Researcher: What surface does this 67-residue minibinder cover on its target, Immunity protein 22 from Bacillaceae?

The target is: MEQIGYVSLWIGKFSTSEELEKYLLVAYTEDGDAVPSQFEKDFKVDYFDEDFSEAHYANQDMRKLSHLLEGCSYDDVVIPNFVEKYREYLPDGFNSMILIYDFQHNKKSDNEIKGVKYLGSIRYE

The starting binder is: QPPPPPKLNAGFDRSLLRLLIERKVVRFRSRLKAGAESPEAIEAQFVRETDRLVAFYREVKREEAAQ

Co-folded model of the target and the binder:
Amino acid sequence: MEQIGYVSLWIGKFSTSEELEKYLLVAYTEDGDAVPSQFEKDFKVDYFDEDFSEAHYANQDMRKLSHLLEGCSYDDVVIPNFVEKYREYLPDGFNSMILIYDFQHNKKSDNEIKGVKYLGSIRYE
Amino acid sequence: QPPPPPKLNAGFDRSLLRLLIERKVVRFRSRLKAGAESPEAIEAQFVRETDRLVAFYREVKREEAAQ
Repeated sequence: MEQIGYVSLWIGKFSTSEELEKYLLVAYTEDGDAVPSQFEKDFKVDYFDEDFSEAHYANQDMRKLSHLLEGCSYDDVVIPNFVEKYREYLPDGFNSMILIYDFQHNKKSDNEIKGVKYLGSIRYE
Repeated sequence: QPPPPPKLNAGFDRSLLRLLIERKVVRFRSRLKAGAESPEAIEAQFVRETDRLVAFYREVKREEAAQ
């Protein structure tokens, strides 16, 4: 749900950047009804501002969360806050991240769905 | 004054701004049609999000011109 000053993080396992892009795609029917992305279905996300989200496919397995997040918006706050909340070293196979800014997801961070895992929300401003 | 937006790619230009606004309008219409939420709340959120996006675009262009 919209929550100003919070950012929510997922990490993921994808074979290509195109697979990550497809995972996040919101489509529309001929009648203009939104078809939720697979991401929105998996994590039961009703609405978020796509313009204030970032996704990155690293094209290799990443050992460190700080390296996976490098270059994200507000990374001087986002990186240390997520490393403290979760940990620096990632499980094997993770190579992608999804950030949603001004958004707080309320699910616990222990579920992995088809290689995508919610790590939590932190305050970035 | 406002913090910069979440990073869009380095090519945040007028064409990309237009595409992002168009996507935002499509989602706004879809939410109104669905009828599950207050129209006034959807409209307020749409205005807030659009104003924020335009403000960030202007800040990106201002910083580019200053370099």

Modeller: An acidic surface studded with aromatic rings. All structures and outcomes here are computed predictions, so measurements might tell a different story. The binder's two helices bring arginines and lysines to target Glu2, Asp33, Glu40, Asp49, Glu50, Asp51 and Asp102, and rest against target Tyr28, Tyr47 and Phe52. Its proline-rich N-terminal loop runs along target Gly71, Ser73 and Tyr74. Each trial changes the binder and is compared with the baseline, the best design so far.

Researcher: The first trial makes Pro3→Arg and Pro6→Leu in that loop. True or false: variant and baseline are predicted to bind about equally?

Modeller: False; the variant is predicted to bind better and becomes the baseline. Position 3 keeps its backbone hydrogen bond to target Tyr74. Position 6 leaves target Phe52 and Tyr101 for Gly71 and Cys72, and its backbone hydrogen-bonds to Glu54 and Ser73. Replacing proline frees a backbone NH, which may help, but neither change is tested alone.

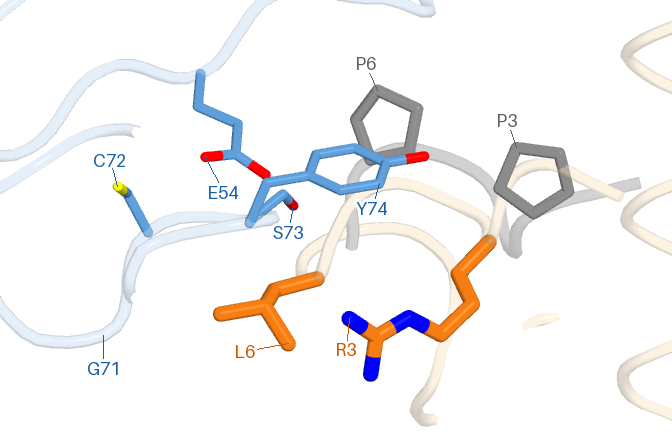
Pro6→Leu and Pro3→Arg near target Glu54, Ser73 and Tyr74, with old side chains gray, new ones orange and target residues blue. The close-ups each come from a single predicted structure, whose polar contacts are dashed; a bond that most other predictions lack is treated as absent in the text.

Researcher: How does Leu53→Lys, in the second helix, affect the thermodynamic favourability of binding?

Modeller: It is predicted to go down, so leucine stays. Both side chains lie against target Asp51, and lysine adds a salt bridge to it. That pairing may not repay the cost of stripping water from the charges. Binder Lys33 also loses its hydrogen bond to the backbone of target Asp31.

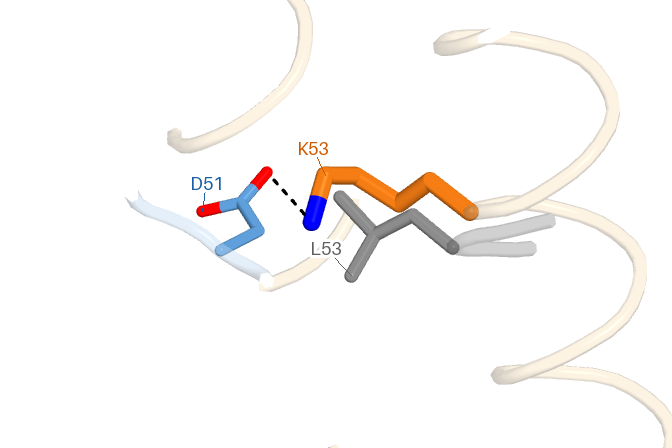
Leu53→Lys beside target Asp51.

Researcher: Is binding lower or higher after Arg23→Lys, Arg27→Met, Leu53→Ser and Phe56→Met, spread over both helices?

Modeller: Far lower in the prediction, and none is kept. In the baseline, the arginines pair with the target's acidic patch around Glu50, while Leu53 and Phe56 cover target Asp51 and Phe52. The variant cannot be placed reliably, so its contacts are unknown and no single change can be blamed.

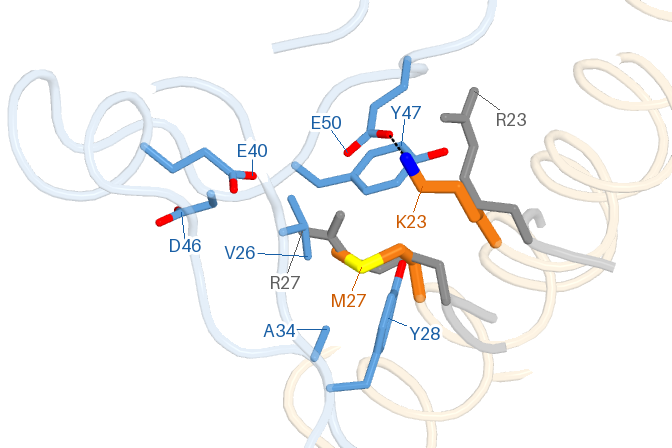
Arg27→Met and Arg23→Lys near target Tyr28, Glu40, Tyr47 and Glu50.

Researcher: Suppose I claim that Glu49→His, in the second helix, leaves predicted binding about equal. True or false?

Modeller: False; modelled binding improves, and His49 is carried forward. The glutamate sits close to target Glu2 and Asp49, which share its negative charge. Histidine keeps the hydrogen bond to target Tyr47 and the packing against Tyr47 and Asp49, and both it and binder Gln45 now hydrogen-bond to target Glu2. Relief of repulsion is a likely reason.

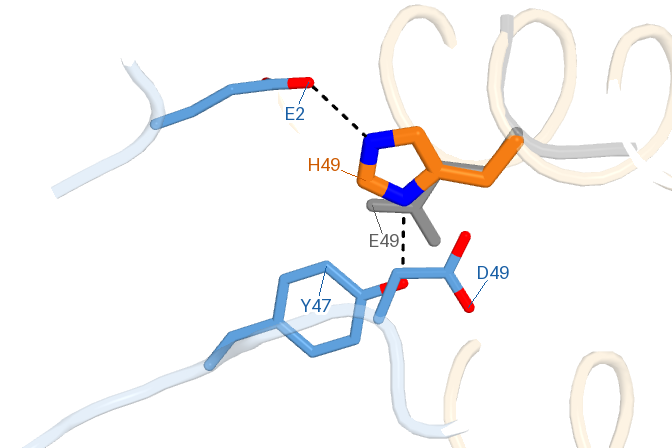
Glu49→His among target Glu2, Tyr47 and Asp49.

Researcher: What does Phe28→His, in the first helix, do to the favourability of binding?

Modeller: It is essentially unaffected in the prediction, and the baseline stands. Neither ring makes lasting contact with the target. Binder Ser30 loses its hydrogen bond to the backbone of target Ala34, at no evident cost.

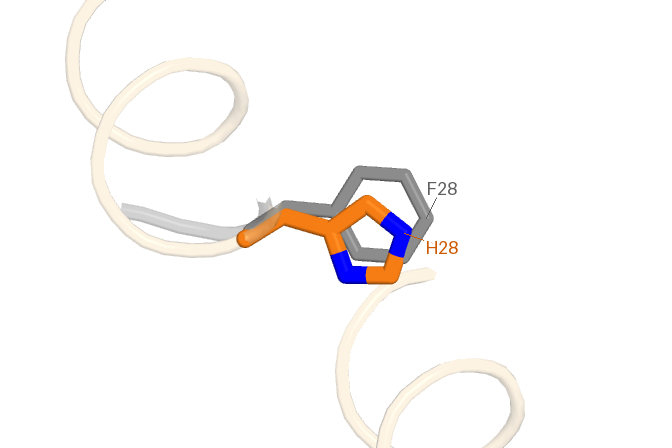
Phe28→His, with no target residue close enough to draw.

Researcher: Is binding lower or higher with Ala36→Ser, in the loop between the helices?

Modeller: Neither; it is predicted to be much the same, so the change is not adopted. Neither residue engages the target steadily, though elsewhere binder Arg3 settles against target Tyr74.

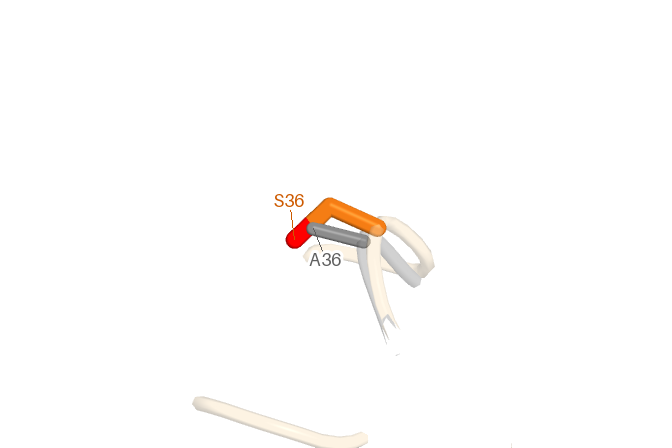
Ala36→Ser, with no target residue nearby.

Researcher: Take Lys7→Tyr in the N-terminal loop with Lys33→Asn in the first helix. Is it true that this binds about as well as the baseline?

Modeller: No, it is expected to bind worse, and both lysines stay. Lys7 hydrogen-bonds through its backbone to target Glu54 and also bonds to the backbone of target Gly71, whereas tyrosine finds no stable partner. Lys33 forms a salt bridge with target Asp33 and a hydrogen bond to the backbone of Asp31, whereas asparagine only grazes Asp33. Either loss could be responsible.

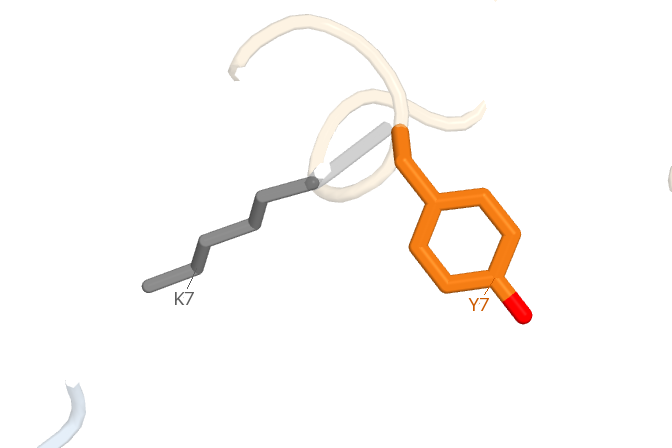
Lys7→Tyr, with no target residue within drawing range.

Researcher: How does the favourability of binding respond to Arg27→Tyr, in the first helix?

Modeller: It falls in the prediction, so arginine remains. Tyrosine preserves the packing against target Tyr28 and Tyr47 and extends it to target Val26 and Ala34, but gives up the salt bridge with Glu40. The charge seems worth more here than the broader contact.

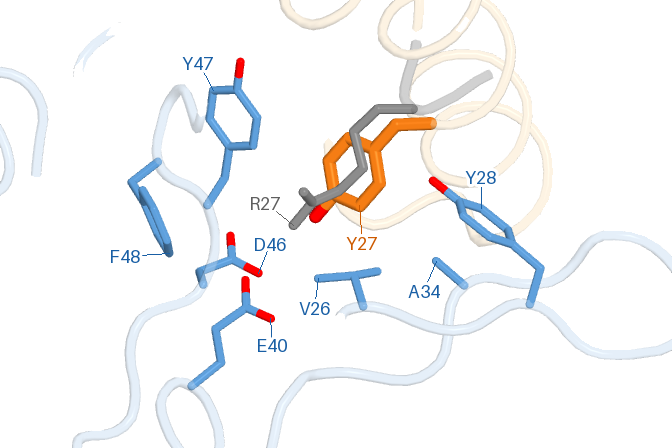
Arg27→Tyr among target Val26, Tyr28, Ala34, Glu40 and Tyr47.

Researcher: Does Leu53→Val make binding lower or higher?

Modeller: Lower, as modelled, and it is set aside. Leucine rests against target Asp51, which the shorter valine hardly reaches. Valine also suits helices less well, so both reach and helix stability may matter.

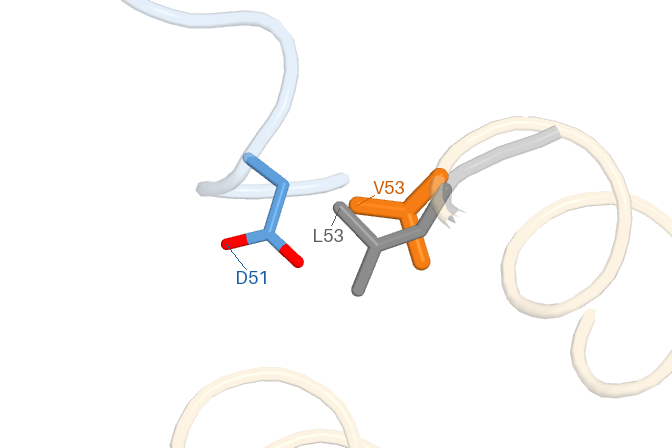
Leu53→Val beside target Asp51.

Researcher: True or false: the Leu53→Tyr variant and the baseline bind about equally?

Modeller: False; predicted binding is far worse, and Leu53 stays. Where leucine meets target Asp51, there is no trustworthy placement of the variant to compare. With lysine and valine also falling short, the site appears to prefer a nonpolar side chain of leucine's size and shape.

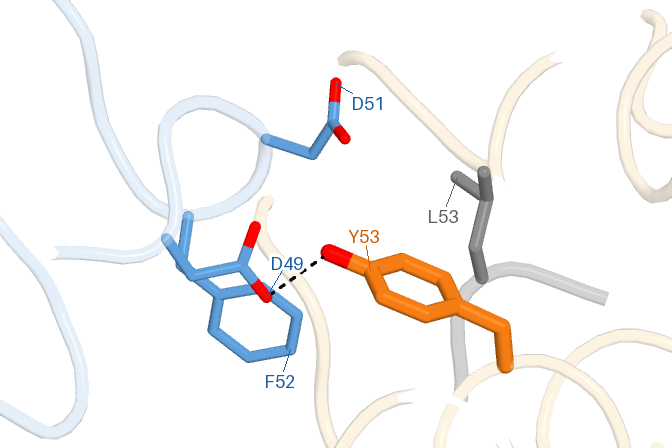
Leu53→Tyr near target Asp49, Asp51 and Phe52.

Researcher: How is the favourability of binding affected by Gln1→Pro, at the binder's N-terminus?

Modeller: It is predicted to stay about level, and Gln1 is retained. Neither residue holds on to the target at this tip of the chain.

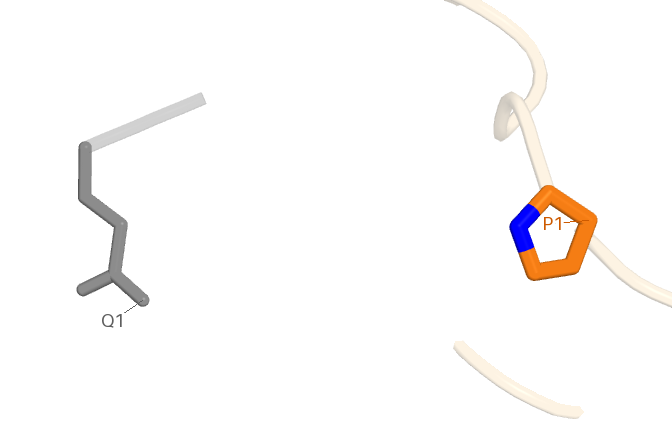
Gln1→Pro, with no target residue near enough to show.

Researcher: Is binding lower or higher when Leu6→Ala and Asn9→Arg, in the N-terminal loop, join Phe28→His and Ala36→Ser?

Modeller: Higher in the prediction, and all four enter the baseline. Leu6, which by now lies against target Phe52, gives way to an alanine whose backbone hydrogen-bonds to target Glu54 and Ser73. The other three make no persistent contact. Nearby, binder Pro2 gains contact with target Phe52, Arg3 with target Tyr74, and Lys7 with the backbone of target Ser53. The loop may seat better, but the credit belongs to the group, even though the changes at 28 and 36 are neutral alone.

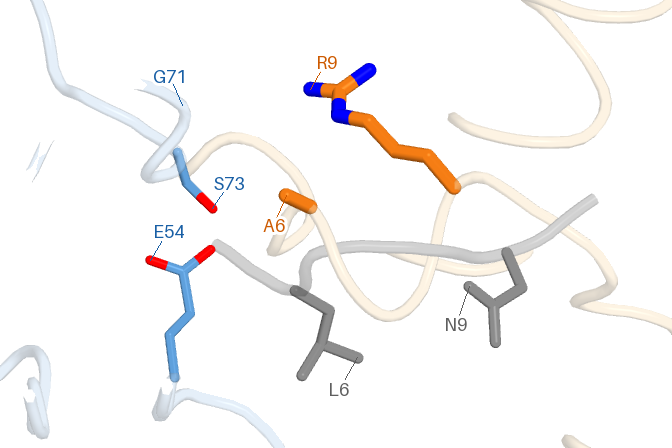
Leu6→Ala and Asn9→Arg, with target Glu54, Gly71 and Ser73.

Researcher: Consider Leu20→Phe in the first helix with Gln45→His in the second. Would a claim of about equal binding hold?

Modeller: No; computed binding is far worse, and both are dropped. Position 20 still touches target Asp51. Histidine at 45 lies against target Glu2 and Tyr47 but lacks glutamine's hydrogen bond to Glu2, and binder His49 loses its bond to Tyr47. A disturbed polar network could contribute, though the phenylalanine cannot be ruled out.

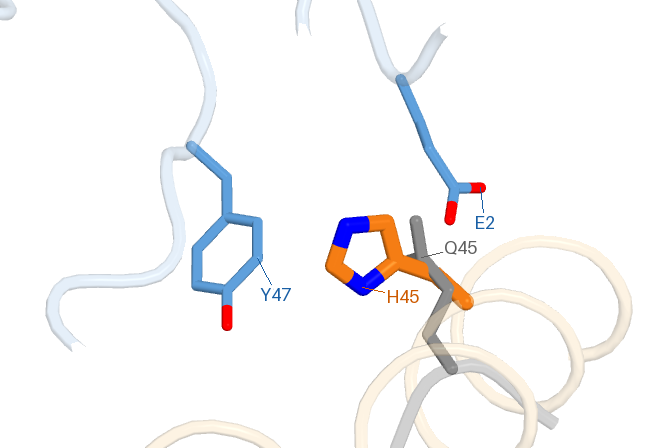
Gln45→His beside target Glu2 and Tyr47.

Researcher: What happens to the favourability of binding with Pro2→Val, in the N-terminal loop?

Modeller: It hardly moves in the prediction, so Pro2 stays. Valine gives up proline's contact with target Phe52, which suggests that this particular contact is dispensable.

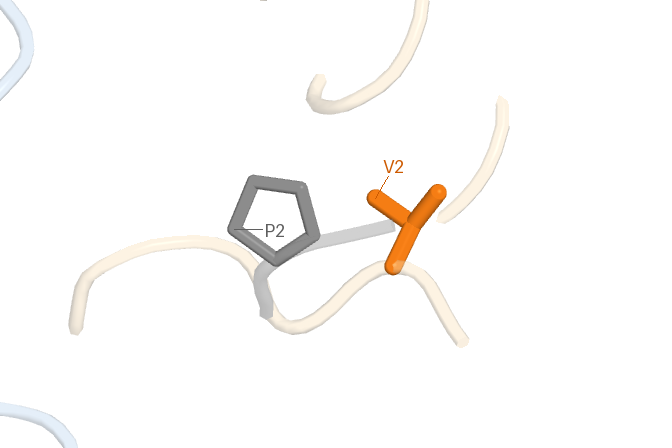
Pro2→Val, with no target residue close by.

Researcher: Is binding lower or higher after the loop change Pro5→Leu together with Leu53→Lys?

Modeller: Much lower, as predicted for this pair, and neither is kept. Pro5 rests on target Phe52 and Glu54; leucine keeps Phe52 and trades Glu54 for Ser73, Tyr74 and Tyr101. Lys53 adds salt bridges with target Asp49 and Asp51, but binder Arg23 and Lys24 lose their packing against target Glu50 and Asp51, respectively. Lys53 is unfavourable alone and may crowd these basic residues; the share due to Leu5 is not isolated.

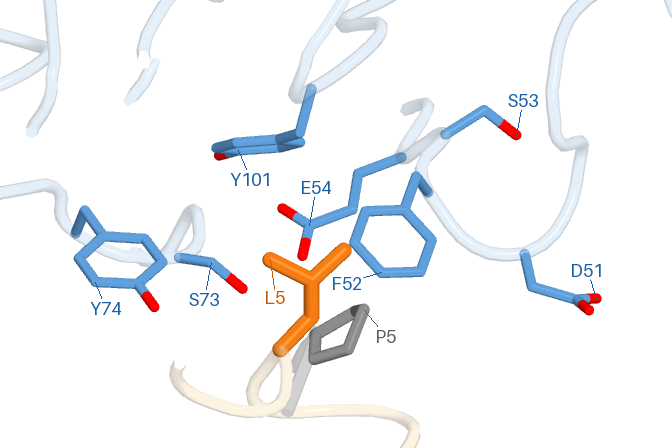
Pro5→Leu near target Phe52, Glu54, Ser73, Tyr74 and Tyr101.

Researcher: Pro5→Tyr leaves binding about equal to the baseline: true or false?

Modeller: False; it is modelled to bind worse, so proline remains. Tyrosine still meets target Phe52 but loses Glu54. Binder Pro2 also leaves target Phe52, and Arg3 loses its hold on target Tyr74. Proline's rigidity may help position its neighbours.

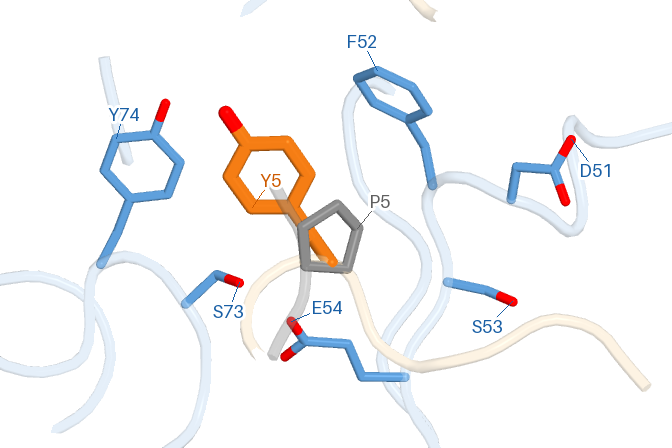
Pro5→Tyr near target Phe52, Glu54 and Tyr74.

Researcher: How does Glu64→Ala, late in the second helix, affect the favourability of binding?

Modeller: It is predicted to go up, and Ala64 joins the baseline. Neither residue has a steady partner on the target. Binder Arg3 gains packing against target Ser73 while Ala6 loses its backbone bond there, so the contacts offer no clear explanation. Removing a negative charge may suit this acidic target, and alanine favours helices.

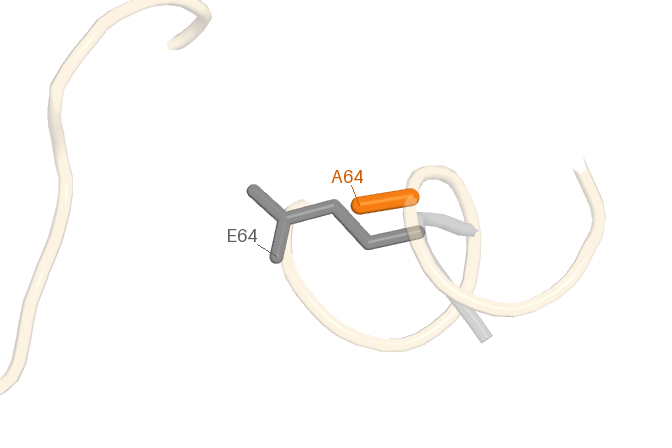
Glu64→Ala, with no target residue in range.

Researcher: Does binding come out lower or higher with Pro4→Trp, in the N-terminal loop?

Modeller: Far lower in the prediction, and the baseline stands. Proline only brushes target Ser73, while tryptophan makes a backbone hydrogen bond to it and leans on target Phe52. However, binder Arg3 loses its grip on Ser73, and Lys7 its bond to the backbone of target Glu50. The large ring seems to gain contacts at its neighbours' expense.

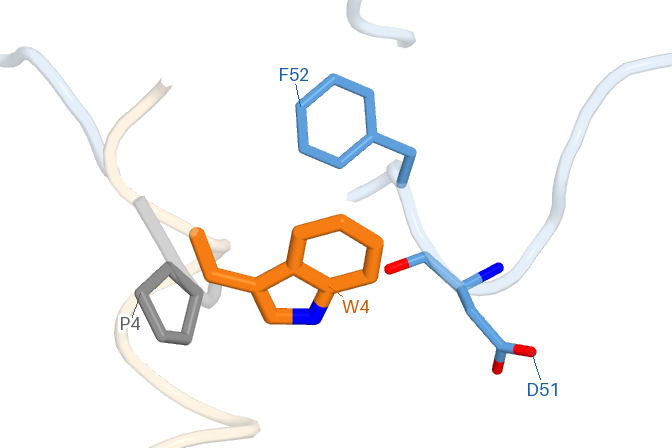
Pro4→Trp near target Asp51 and Phe52.

Researcher: True or false: with Arg31→Gln, in the first helix, binding stays about equal?

Modeller: False; it is predicted to be far worse, so arginine stays. Both residues lie against target Tyr47, and that contact does not explain the drop. Lost positive charge may matter, as may shifts in the loop, where binder Arg3 lets go of target Ser73 and Pro5 of target Glu54.

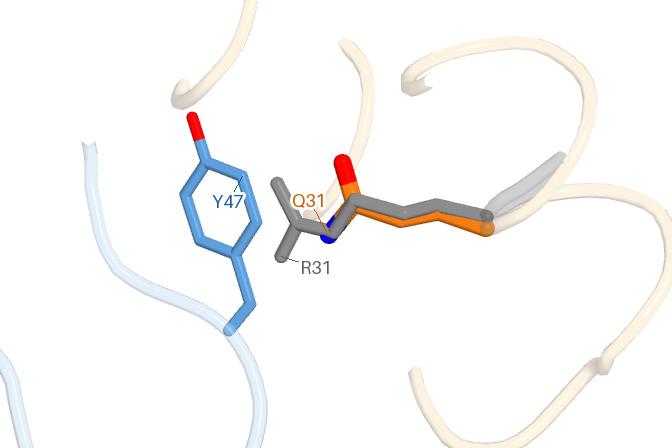
Arg31→Gln beside target Tyr47.

Researcher: Which design is best overall?

Modeller: The one carrying Pro3→Arg, Pro6→Ala, Asn9→Arg, Phe28→His, Ala36→Ser, Glu49→His and Glu64→Ala. It is predicted to bind far better than the start, with a confidently modelled interface.

Its sequence is: QPRPPAKLRAGFDRSLLRLLIERKVVRHRSRLKAGSESPEAIEAQFVRHTDRLVAFYREVKREAAAQ

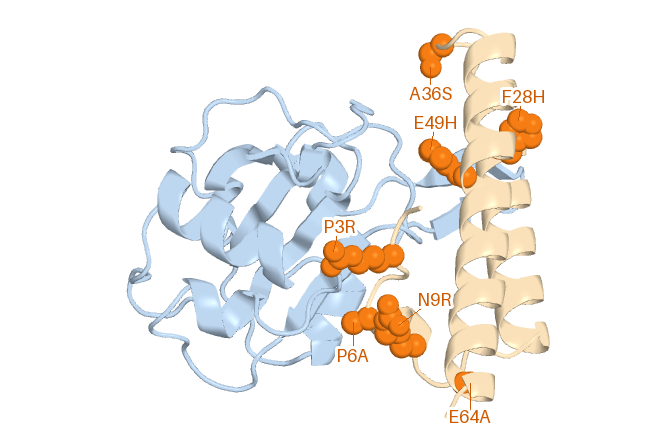
The final complex, with the target pale blue, the binder pale orange and side chains that differ from the start as orange spheres.

Researcher: What does this target want from a binder?

Modeller: The predictions favour basic side chains facing its acids. On the first helix, Arg23 and Lys24 cover target Asp49, Glu50 and Asp51, Arg27 reaches target Glu40 and Glu50, and Lys33 meets target Asp33. Position 31 prefers arginine to glutamine against target Tyr47. On the second helix, Arg48 pairs with target Glu2 and Arg52 with target Asp49 and Asp102. Binder Gln45 and His49 supply hydrogen bonds around target Glu2, while binder Leu53 and Phe56 give nonpolar cover to target Asp51 and Phe52.

In the loop, they favour keeping Pro4 and Pro5, with Arg3, Ala6 and Lys7 hydrogen-bonding along target Ser53, Glu54, Ser73 and Tyr74. Binder positions 1, 2, 28 and 36 tolerate the changes tried. The predictions argue against glutamate at 49, large rings at 4 or 5, giving up arginine at 27 or 31, and replacing Leu53, even when the replacement adds a salt bridge.